Notebook: a nanobody against the redox-active protein YtxJ

The target is YtxJ, a redox-active protein of the bacillithiol system from Bacillaceae, and the binder is a nanobody. The site poses a mixed chemical problem. Basic and acidic side chains sit close together, so a charge that suits one neighbor may repel the next. Between them lie an exposed tryptophan, a proline and a small loop carrying a cysteine, which offer greasy surface but little room. A binder has to match the charges and still cover the nonpolar patches. Every structure and verdict here is computed, a model's opinion of the interface and not a bench measurement.

Target sequence: MKKIESKEQLTELYKQNEPFFLMKNSTTCPISSEAFNEMESYADSNPAYPVYYLNVQELRDVSHEIAEDLNVKHESPQVLFINKEEVVWNASHWKVTKKNAEKATTQL

Starting nanobody: EVKLVESGGGLVQPGGSLRLSCAASGSLSNYRIVGWYRQTPGKQRDLVADILRDDETRYGDSVKGRFTISRDNTKNTVYLQMNSLKPEDTAVYYCYGYDDEDEFYWGQGTQVTVSS

Backbone model:
């Protein structure tokens, strides 16, 4: 996965107008560690769309702003599948899996 | 700042039952997930069971069908009913919680020993 370290990097993703996955990761949670490993495995499988993550503890304001802007409740671990600034699929907690991310791409 | 306290561990014979309790010092309604992990010496903590705020549950494969997680938000308590106990269930059982502020908490653990 590719790490998002600033709001500016996220803004550039929105401008590209290409579908992408964004994971909200928690650095202190075993459930998020499990979800992170699932999404790393997905990213390593040469997926159809790019896979990004941010750490909530590092980007709290950005994490809440995403929830407000895209009208999706903030959670972690959480994965958003974003197309044209709209969340077209999301999953949280133990539902963050490689299998579920693969299925989400069939909904475009 | 430990906010979770386990109780109900002990020694039990194979085939027996125990009920673990985990008392939260704050409101359980503030937790996205609460649950139980267990640890045997020399191993990492393994998932036993957890429960979401909406009461959706998850169980580890080795305990599915024998253990039941529940909670009572009015008592701020999480329960683990353990039936048909086996020697391999012997471990320290840790309550855990993950709250709305993305903070993760462990309890101090309670020993469960299944032996003749």
């Amino acid at each position: 996965m590719k790490k998002i370290e600033s709001k500016e990097q996220l803004t550039e993703l929105y401008k590209q107008n290409e579908p992408f996955f964004l994971m909200k990761n928690s650095t202190t949670c075993p459930i998020s560690s499990e979800a992170f490993n699932e999404m790393e495995s997905y990213a390593d499988s040469n997926p159809a769309y790019p896979v990004y993550y941010l750490n909530v503890q590092e980007l709290r304001d950005v994490s809440h702003e995403i929830a407000e802007d895209l009208n999706v409740k903030h959670e972690s671990p959480q994965v958003l599948f974003i197309n044209k600034e709209e969340v077209v699929w999301n999953a949280s907690h133990w539902k963050v899996t490689k299998k579920n991310a693969e299925k989400a791409t069939t909904q475009l | 700042e430990v906010k979770l306290v386990e109780s109900g561990g002990g020694l039990v014979q194979p085939g027996g039952s125990l009920r673990l309790s985990c008392a939260a010092s704050g409101s359980l309604s503030n937790y996205r997930i609460v649950g139980w992990y267990r640890q045997t010496p020399g191993k990492q903590r393994d998932l036993v069971a957890d429960i979401l705020r909406d009461d959706e549950t998850r169980y580890g494969d080795s305990v599915k069908g024998r253990f039941t997680i529940s909670r009572d938000n009015t008592k701020n308590t999480v329960y683990l009913q353990m039936n048909s106990l086996k020697p391999e269930d012997t471990a320290v059982y840790y309550c855990y919680g993950y709250d709305d502020e993305d903070e993760f908490y462990w309890g101090q653990g309670t020993q469960v020993t299944v032996s003749s």

Both chains are numbered sequentially. On the target, Arg60, Lys73 and Lys95 are basic, Glu34 and Glu75 are acidic, and His74 and His93 lie among them. Trp94 and the Thr28-Cys29-Pro30 stretch supply the less polar surface. In the starting nanobody, CDR2 covered Trp94, while CDR3 reached Arg60, Ser76 and the cysteine loop. This design was the first incumbent.

Mutant 1. The swap was R32Q in CDR1. Arg32 of the binder had lain against the target's His93. The mutant came out ahead in the prediction, so Gln32 was carried forward. Its side chain hydrogen-bonded to His93 and to the backbone of Ser76, and also rested on Glu75. A likely reason is that a neutral, polar amide suits this mixed surface better than a full positive charge beside a histidine.

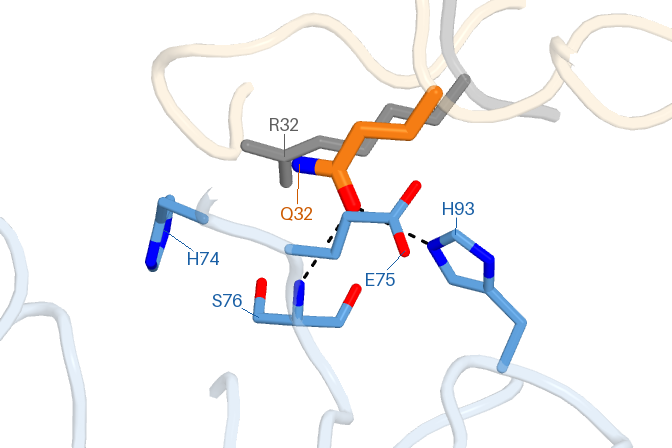
R32Q at the binder's CDR1, old side chain gray and new one orange, with target residues His74, Glu75, Ser76 and His93 in blue. Each close-up shows one of several predicted models, with close polar atoms joined by dashes; the text goes by what most predictions agree on, which may be fewer bonds.

Mutant 2. The swap was Y98W in CDR3. Tyr98 had hydrogen-bonded to target residues Ser26 and Ser76 while covering Cys29. With tryptophan there, the design was expected to lose affinity, and the incumbent stayed. Trp98 still lay over Ser26, Cys29 and Ser76, but its only hydrogen bond went to the backbone of Ser76. The loss of tyrosine's hydroxyl, and with it the link to Ser26, probably contributed.

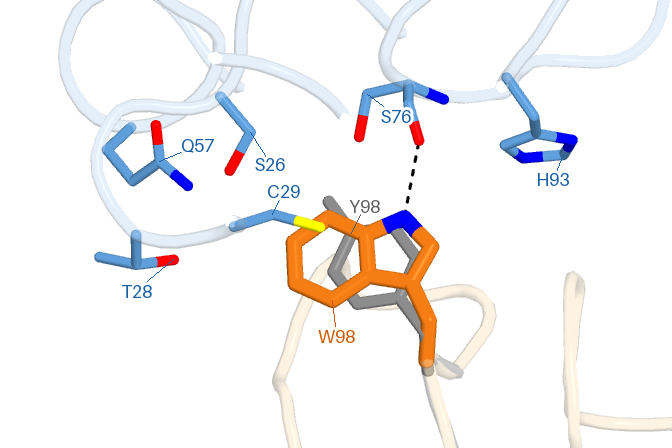
Y98W in CDR3, drawn with target residues Ser26, Thr28, Cys29, Gln57, Ser76 and His93.

Mutant 3. Three swaps were combined: Q32E/D55G/E101Y. Gln32 made the contacts described for mutant 1, Asp55 had no steady target contact, and Glu101 held Arg60 through a backbone hydrogen bond. The trio came out behind in the prediction and was dropped. Glu32 kept its bond to His93 but lost the one to Ser76, and now sat near Glu75, a like charge that may have hurt. Tyr101 kept the backbone bond to Arg60. The separate effects could not be told apart.

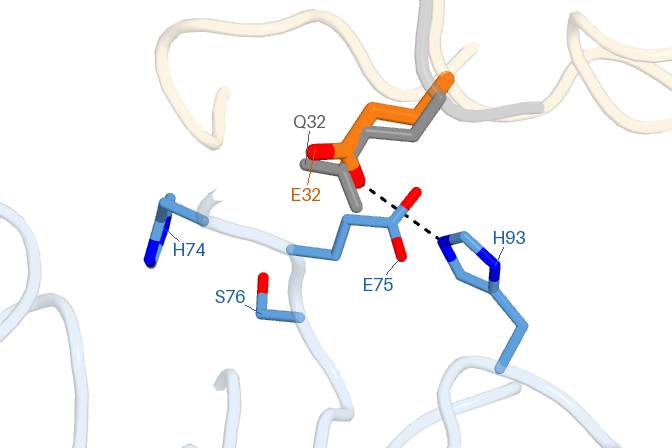
The Q32E swap of this mutant, with target residues His74, Glu75, Ser76 and His93.

Mutant 4. The swap was R58H in CDR2. In the incumbent, Arg58 lay against the target's Trp94. Predicted affinity was essentially unchanged, and arginine was retained. His58 covered Trp94 as well, while neighboring Asp50 gained a hydrogen bond to that tryptophan and Leu52 lost its contact with it. Since both side chains can lie against an aromatic ring, a near tie is plausible.

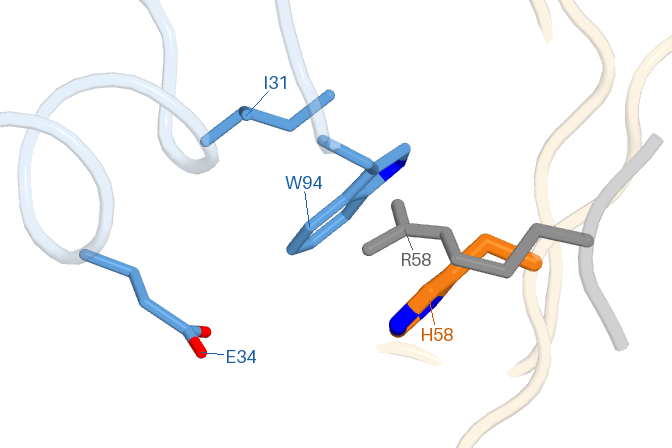
R58H in CDR2, with target residues Ile31, Glu34 and Trp94.

Mutant 5. This one combined V34T/E56D/D99T. Glu56, in CDR2, formed a salt bridge with the target's Lys95; Val34 and Asp99 had no steady target contact. The combination was expected to enhance affinity, and all three swaps joined Gln32 in the new incumbent. Asp56 preserved the salt bridge and also rested on Trp94. Its shorter acidic side chain may suit the space beside the tryptophan, but the gain cannot be assigned to any one of the three.

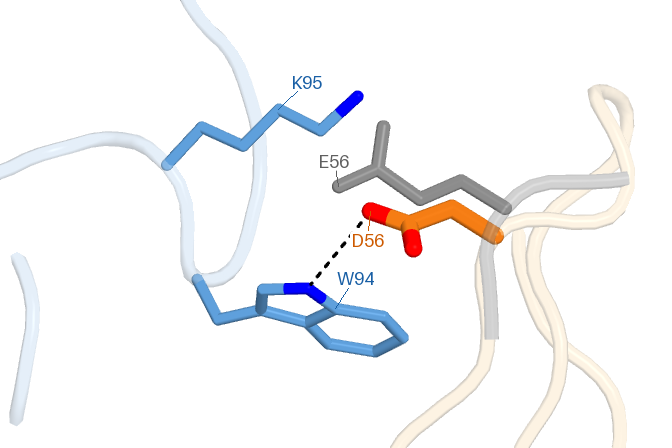
The E56D swap of this mutant, with target residues Trp94 and Lys95.

Mutant 6. Here Q32E was tried alone. Gln32 still touched Glu75 and His93 and hydrogen-bonded to His93 and the backbone of Ser76. The single swap fell far behind in the prediction, so glutamine stayed. Glu32 kept both hydrogen bonds, which makes lost bonding a poor explanation. The likelier cause is its negative charge, placed close to the target's own Glu75.

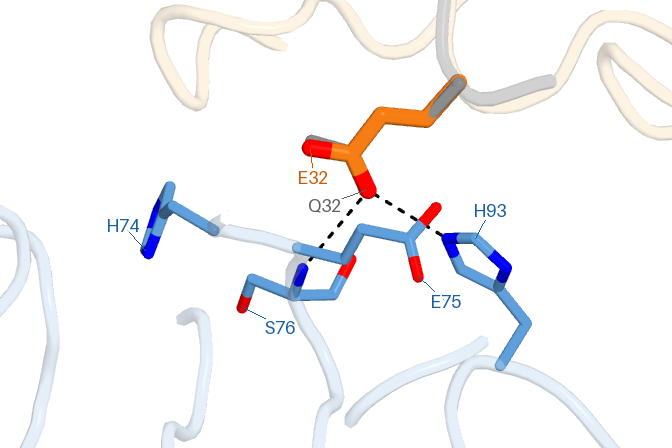
Q32E as a single swap, with target residues His74, Glu75, Ser76 and His93.

Mutant 7. The swaps were R58I/Y98V/F104V. Arg58 covered Trp94, Tyr98 bonded to Ser26 and Ser76 and covered Cys29, and Phe104 lay on Cys29 and Pro30. Together they came out behind in the prediction, and none was kept. Ile58 still covered Trp94 and Val104 reached Thr28 and Cys29, but Val98 only grazed Cys29. Valine cannot replace tyrosine's hydrogen bonds, a probable part of the loss, though the shares of the three swaps remain unknown.

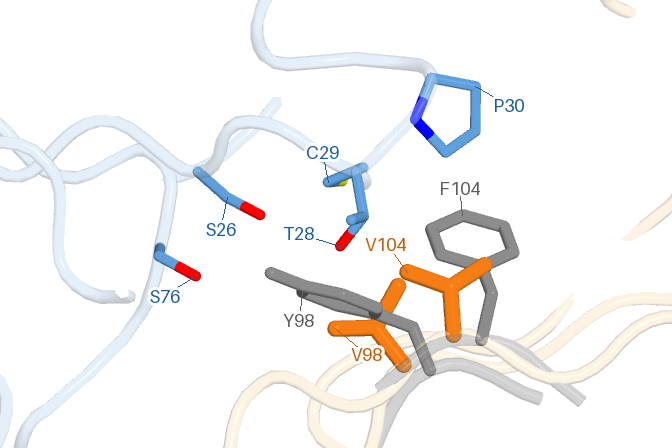
The Y98V and F104V swaps in CDR3, with target residues Ser26, Thr28, Cys29, Pro30 and Ser76.

Mutant 8. The combination was L52N/R53E/D102Y. Leu52 covered His93 and Trp94, and Arg53 sat near the like-charged Lys73. Asp102 formed a salt bridge with Arg60, hydrogen-bonded to His74 and Ser76, and touched Val56. The mutant landed far behind in the prediction, leaving the incumbent in place. The model could not settle on a binding arrangement, so new contacts cannot be read. Removing the negative charge that met Arg60 may have mattered, but three swaps changed at once.

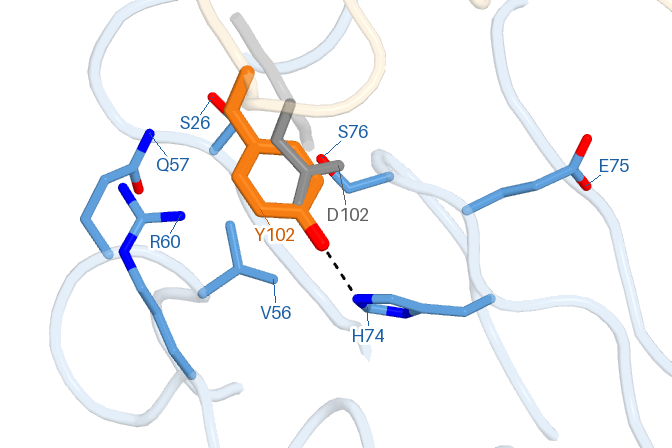
The D102Y swap in CDR3, with target residues Ser26, Val56, Gln57, Arg60, His74, Glu75 and Ser76.

Mutant 9. The swap was I33N in CDR1. Ile33 had rested on the target's His93. Predicted affinity held level, and isoleucine stayed. Asn33 made only slight contact with Ile31 and His93, and Gln32 lost its hydrogen bond to His93. Elsewhere, Arg58 gained a salt bridge with Glu34. That new charge pairing may have offset the weaker CDR1 contacts.

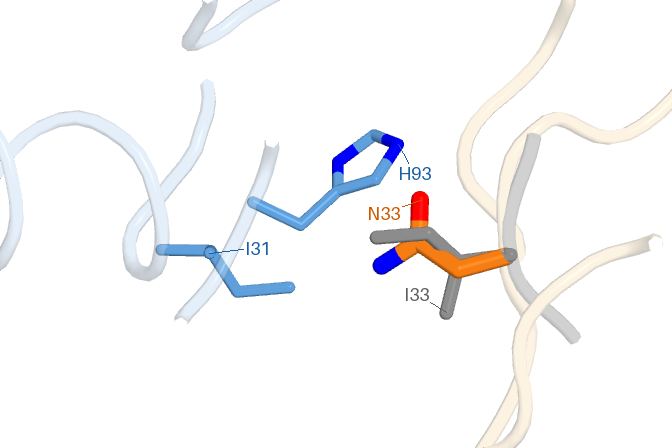
I33N in CDR1, with target residues Ile31 and His93.

Mutant 10. The swap was T57D in CDR2, where Thr57 made only glancing contact with Trp94. This change left the prediction about where it was, and threonine was retained. Asp57 touched the tryptophan just as lightly. A side chain at the edge of the interface probably has little influence, even when it gains a charge.

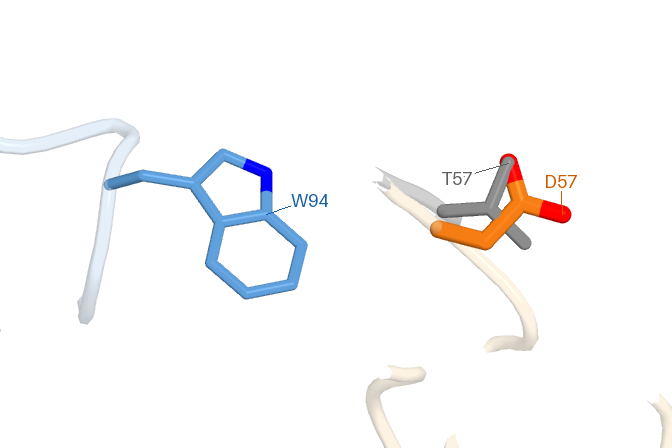
T57D in CDR2, with target residue Trp94.

Mutant 11. The swap was D100L in CDR3. Asp100 had lightly touched Lys73 and His74 of the target. Leucine was expected to reduce affinity, so aspartate remained. Leu100 kept a faint contact with His74 but none with Lys73. Giving up a negative charge near a lysine is a reasonable explanation, although the original contact was slight.

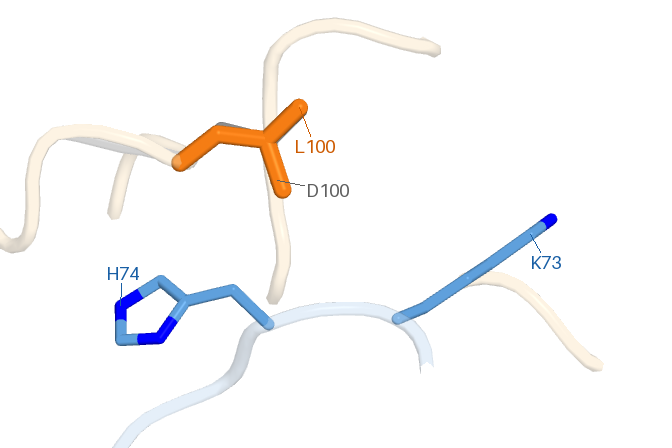
D100L in CDR3, with target residues Lys73 and His74.

Mutant 12. The swap was F104L in CDR3. Phe104 lay against Cys29 and Pro30 of the target. The mutant came out ahead in the prediction, and Leu104 entered the incumbent beside Gln32, Thr34, Asp56 and Thr99. Leucine covered Thr28 and Pro30, while Ile33 regained Ile31 and Arg58 paired with Glu34. A smaller side chain that is still greasy may sit more easily against this tight loop.

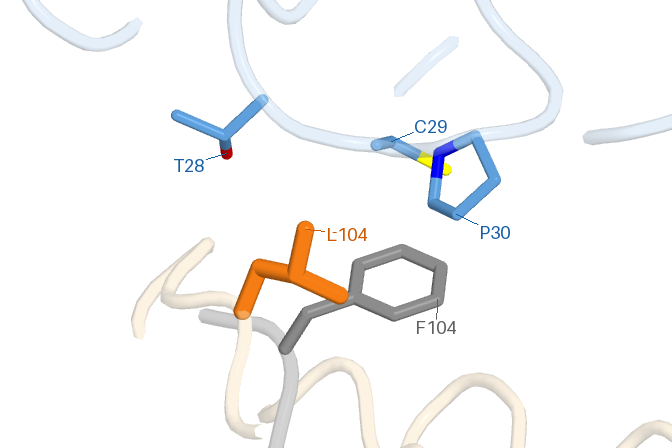
F104L in CDR3, with target residues Thr28, Cys29 and Pro30.

Mutant 13. The swap was I33F in CDR1. Ile33 now rested on both Ile31 and His93. Phenylalanine came out behind in the prediction, and the incumbent stood. Phe33 touched those two residues and Cys29 besides, so the verdict does not follow from lost contact at this position. Its bulk may have strained the fit; Tyr96 in CDR3 did lose its contact with Pro30.

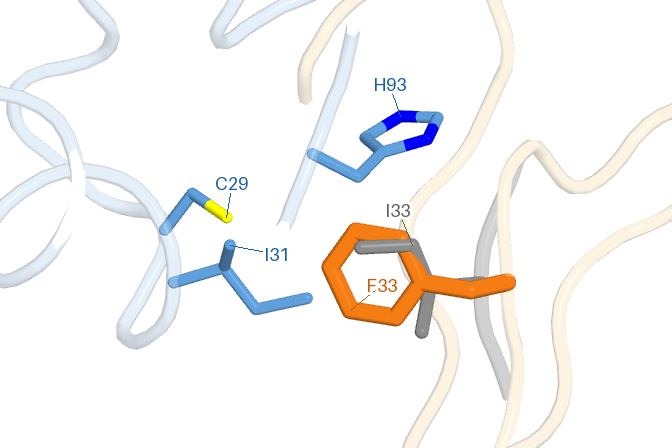
I33F in CDR1, with target residues Cys29, Ile31 and His93.

Mutant 14. The swap was Q32K. Gln32 rested on Glu75 and hydrogen-bonded to His93 and the backbone of Ser76. Lysine dropped the design far behind in the prediction, and it was rejected. Lys32 only skimmed His74, Glu75 and Ser76, with neither hydrogen bond present. Its positive charge near Glu75 evidently did not make up for the loss of glutamine's polar contacts.

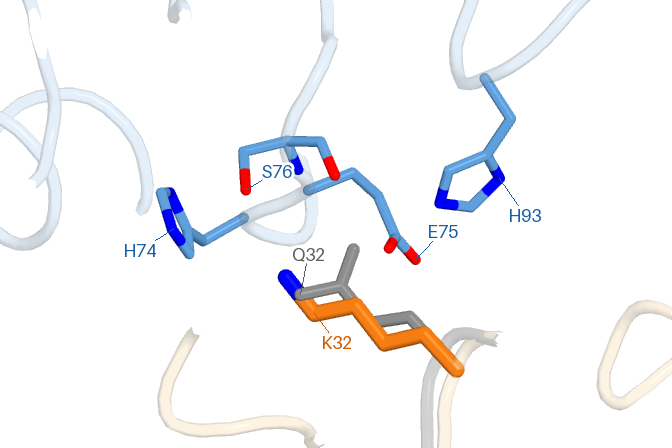
Q32K in CDR1, with target residues His74, Glu75, Ser76 and His93.

Mutant 15. The swaps were Q32Y/I33V/D102R. Gln32 held Ser76 and His93, and Ile33 covered Ile31 and His93. Asp102 hydrogen-bonded to His74 and Ser76, made a backbone bond to Gln57, and touched Val56. A large predicted loss of affinity followed, and the incumbent was unchanged. Again no dependable arrangement emerged from which to read contacts. Reversing the charge at 102 near basic Arg60 is a plausible problem, but the combination hides each swap's share.

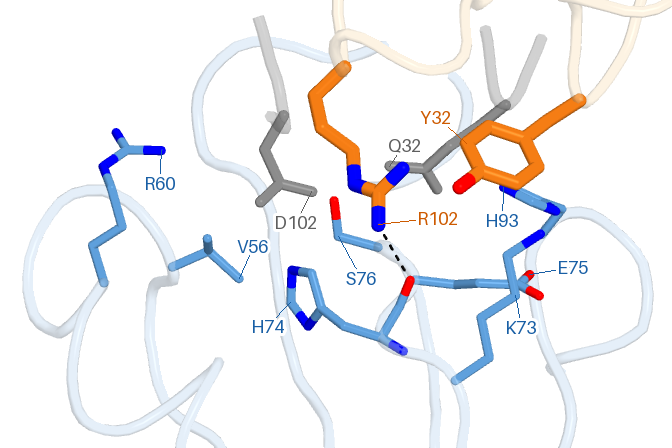
The Q32Y and D102R swaps, with target residues Val56, Arg60, Lys73, His74, Glu75, Ser76 and His93.

Mutant 16. The swap was E101H in CDR3. Glu101 met the target through a backbone hydrogen bond to Arg60. Histidine matched the incumbent in the prediction and was not adopted. His101 made the same backbone bond. Because the side chain took no part in that contact, its identity probably matters little here.

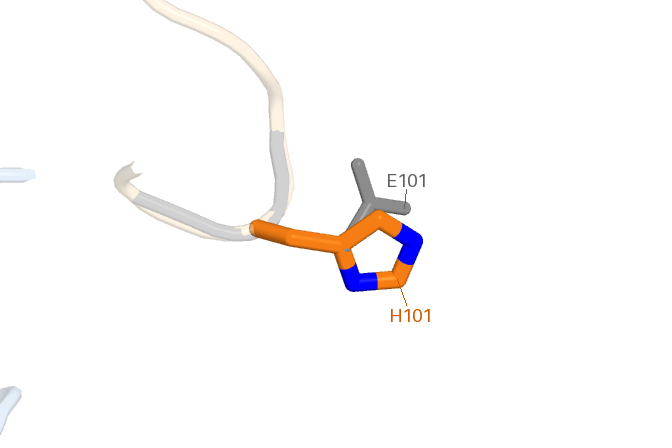
E101H in CDR3, where no target residue lies close enough to the side chain to be drawn.

Mutant 17. The swap was L52E in CDR2. Leu52 covered His93 and Trp94. The outcome was a virtual tie, and leucine stayed. Glu52 covered the same pair, hydrogen-bonded to His93 and formed a salt bridge with Lys95. Meanwhile Asp56 lost its hydrogen bond to Trp94. The added polar contacts may simply have been balanced by that loss.

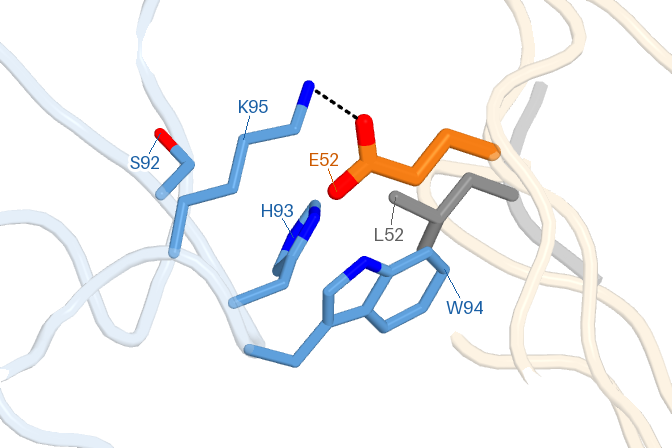
L52E in CDR2, with target residues Ser92, His93, Trp94 and Lys95.

Mutant 18. The last combination was R58K/E101D/L104F. Arg58 paired with Glu34 and covered Ile31 and Trp94, Glu101 used its backbone to hold Arg60, and Leu104 covered Thr28 and Pro30. The mutant came out behind in the prediction. Lys58 touched only Trp94, Asp101 kept the backbone bond, and Phe104 touched only Pro30. The missing salt bridge with Glu34 may have contributed, but the three effects cannot be separated.

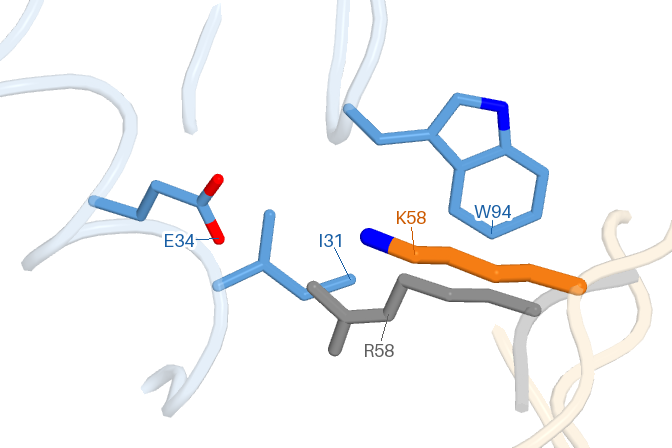
The R58K swap of this mutant, with target residues Ile31, Glu34 and Trp94.

The best design was therefore the incumbent set by mutant 12, carrying R32Q/V34T/E56D/D99T/F104L. It was predicted to be far ahead of the starting nanobody, with moderate confidence in its modelled interface.

Final nanobody: EVKLVESGGGLVQPGGSLRLSCAASGSLSNYQITGWYRQTPGKQRDLVADILRDDDTRYGDSVKGRFTISRDNTKNTVYLQMNSLKPEDTAVYYCYGYTDEDELYWGQGTQVTVSS

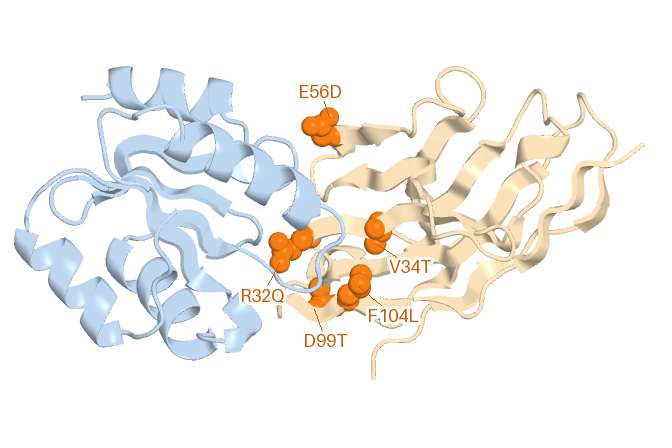
The whole complex, target pale blue and nanobody pale orange, with the side chains that differ from the start as orange spheres.

What this target appears to want is close matching of charge and size. At position 32, the predictions favor neutral glutamine, which can bond to His93 and the Ser76 backbone; arginine, glutamate and lysine all fared worse there. At 98 they favor tyrosine, whose hydroxyl reaches Ser26 and Ser76. Tryptophan alone was worse, and valine was worse in company. Aspartate at 102 looks valuable opposite Arg60, His74 and Ser76, though its replacements were tested only within combinations.

At 104, leucine was preferred to phenylalanine in a direct comparison, which favors a compact greasy side chain against the Thr28-Pro30 loop; valine was never isolated. Position 33 accepted isoleucine or asparagine, but phenylalanine was unfavorable. Around Trp94 and Lys95, an acid at 56 is well placed, with aspartate favored only as part of a trio. Position 58 accepted arginine or histidine, and position 52 leucine or glutamate. Aspartate at 100 was better than leucine, while 57 and 101 seemed tolerant when changed alone. The predictions therefore favor avoiding a negative charge beside Glu75, loss of the acids facing the basic patch, and extra bulk near the cysteine loop.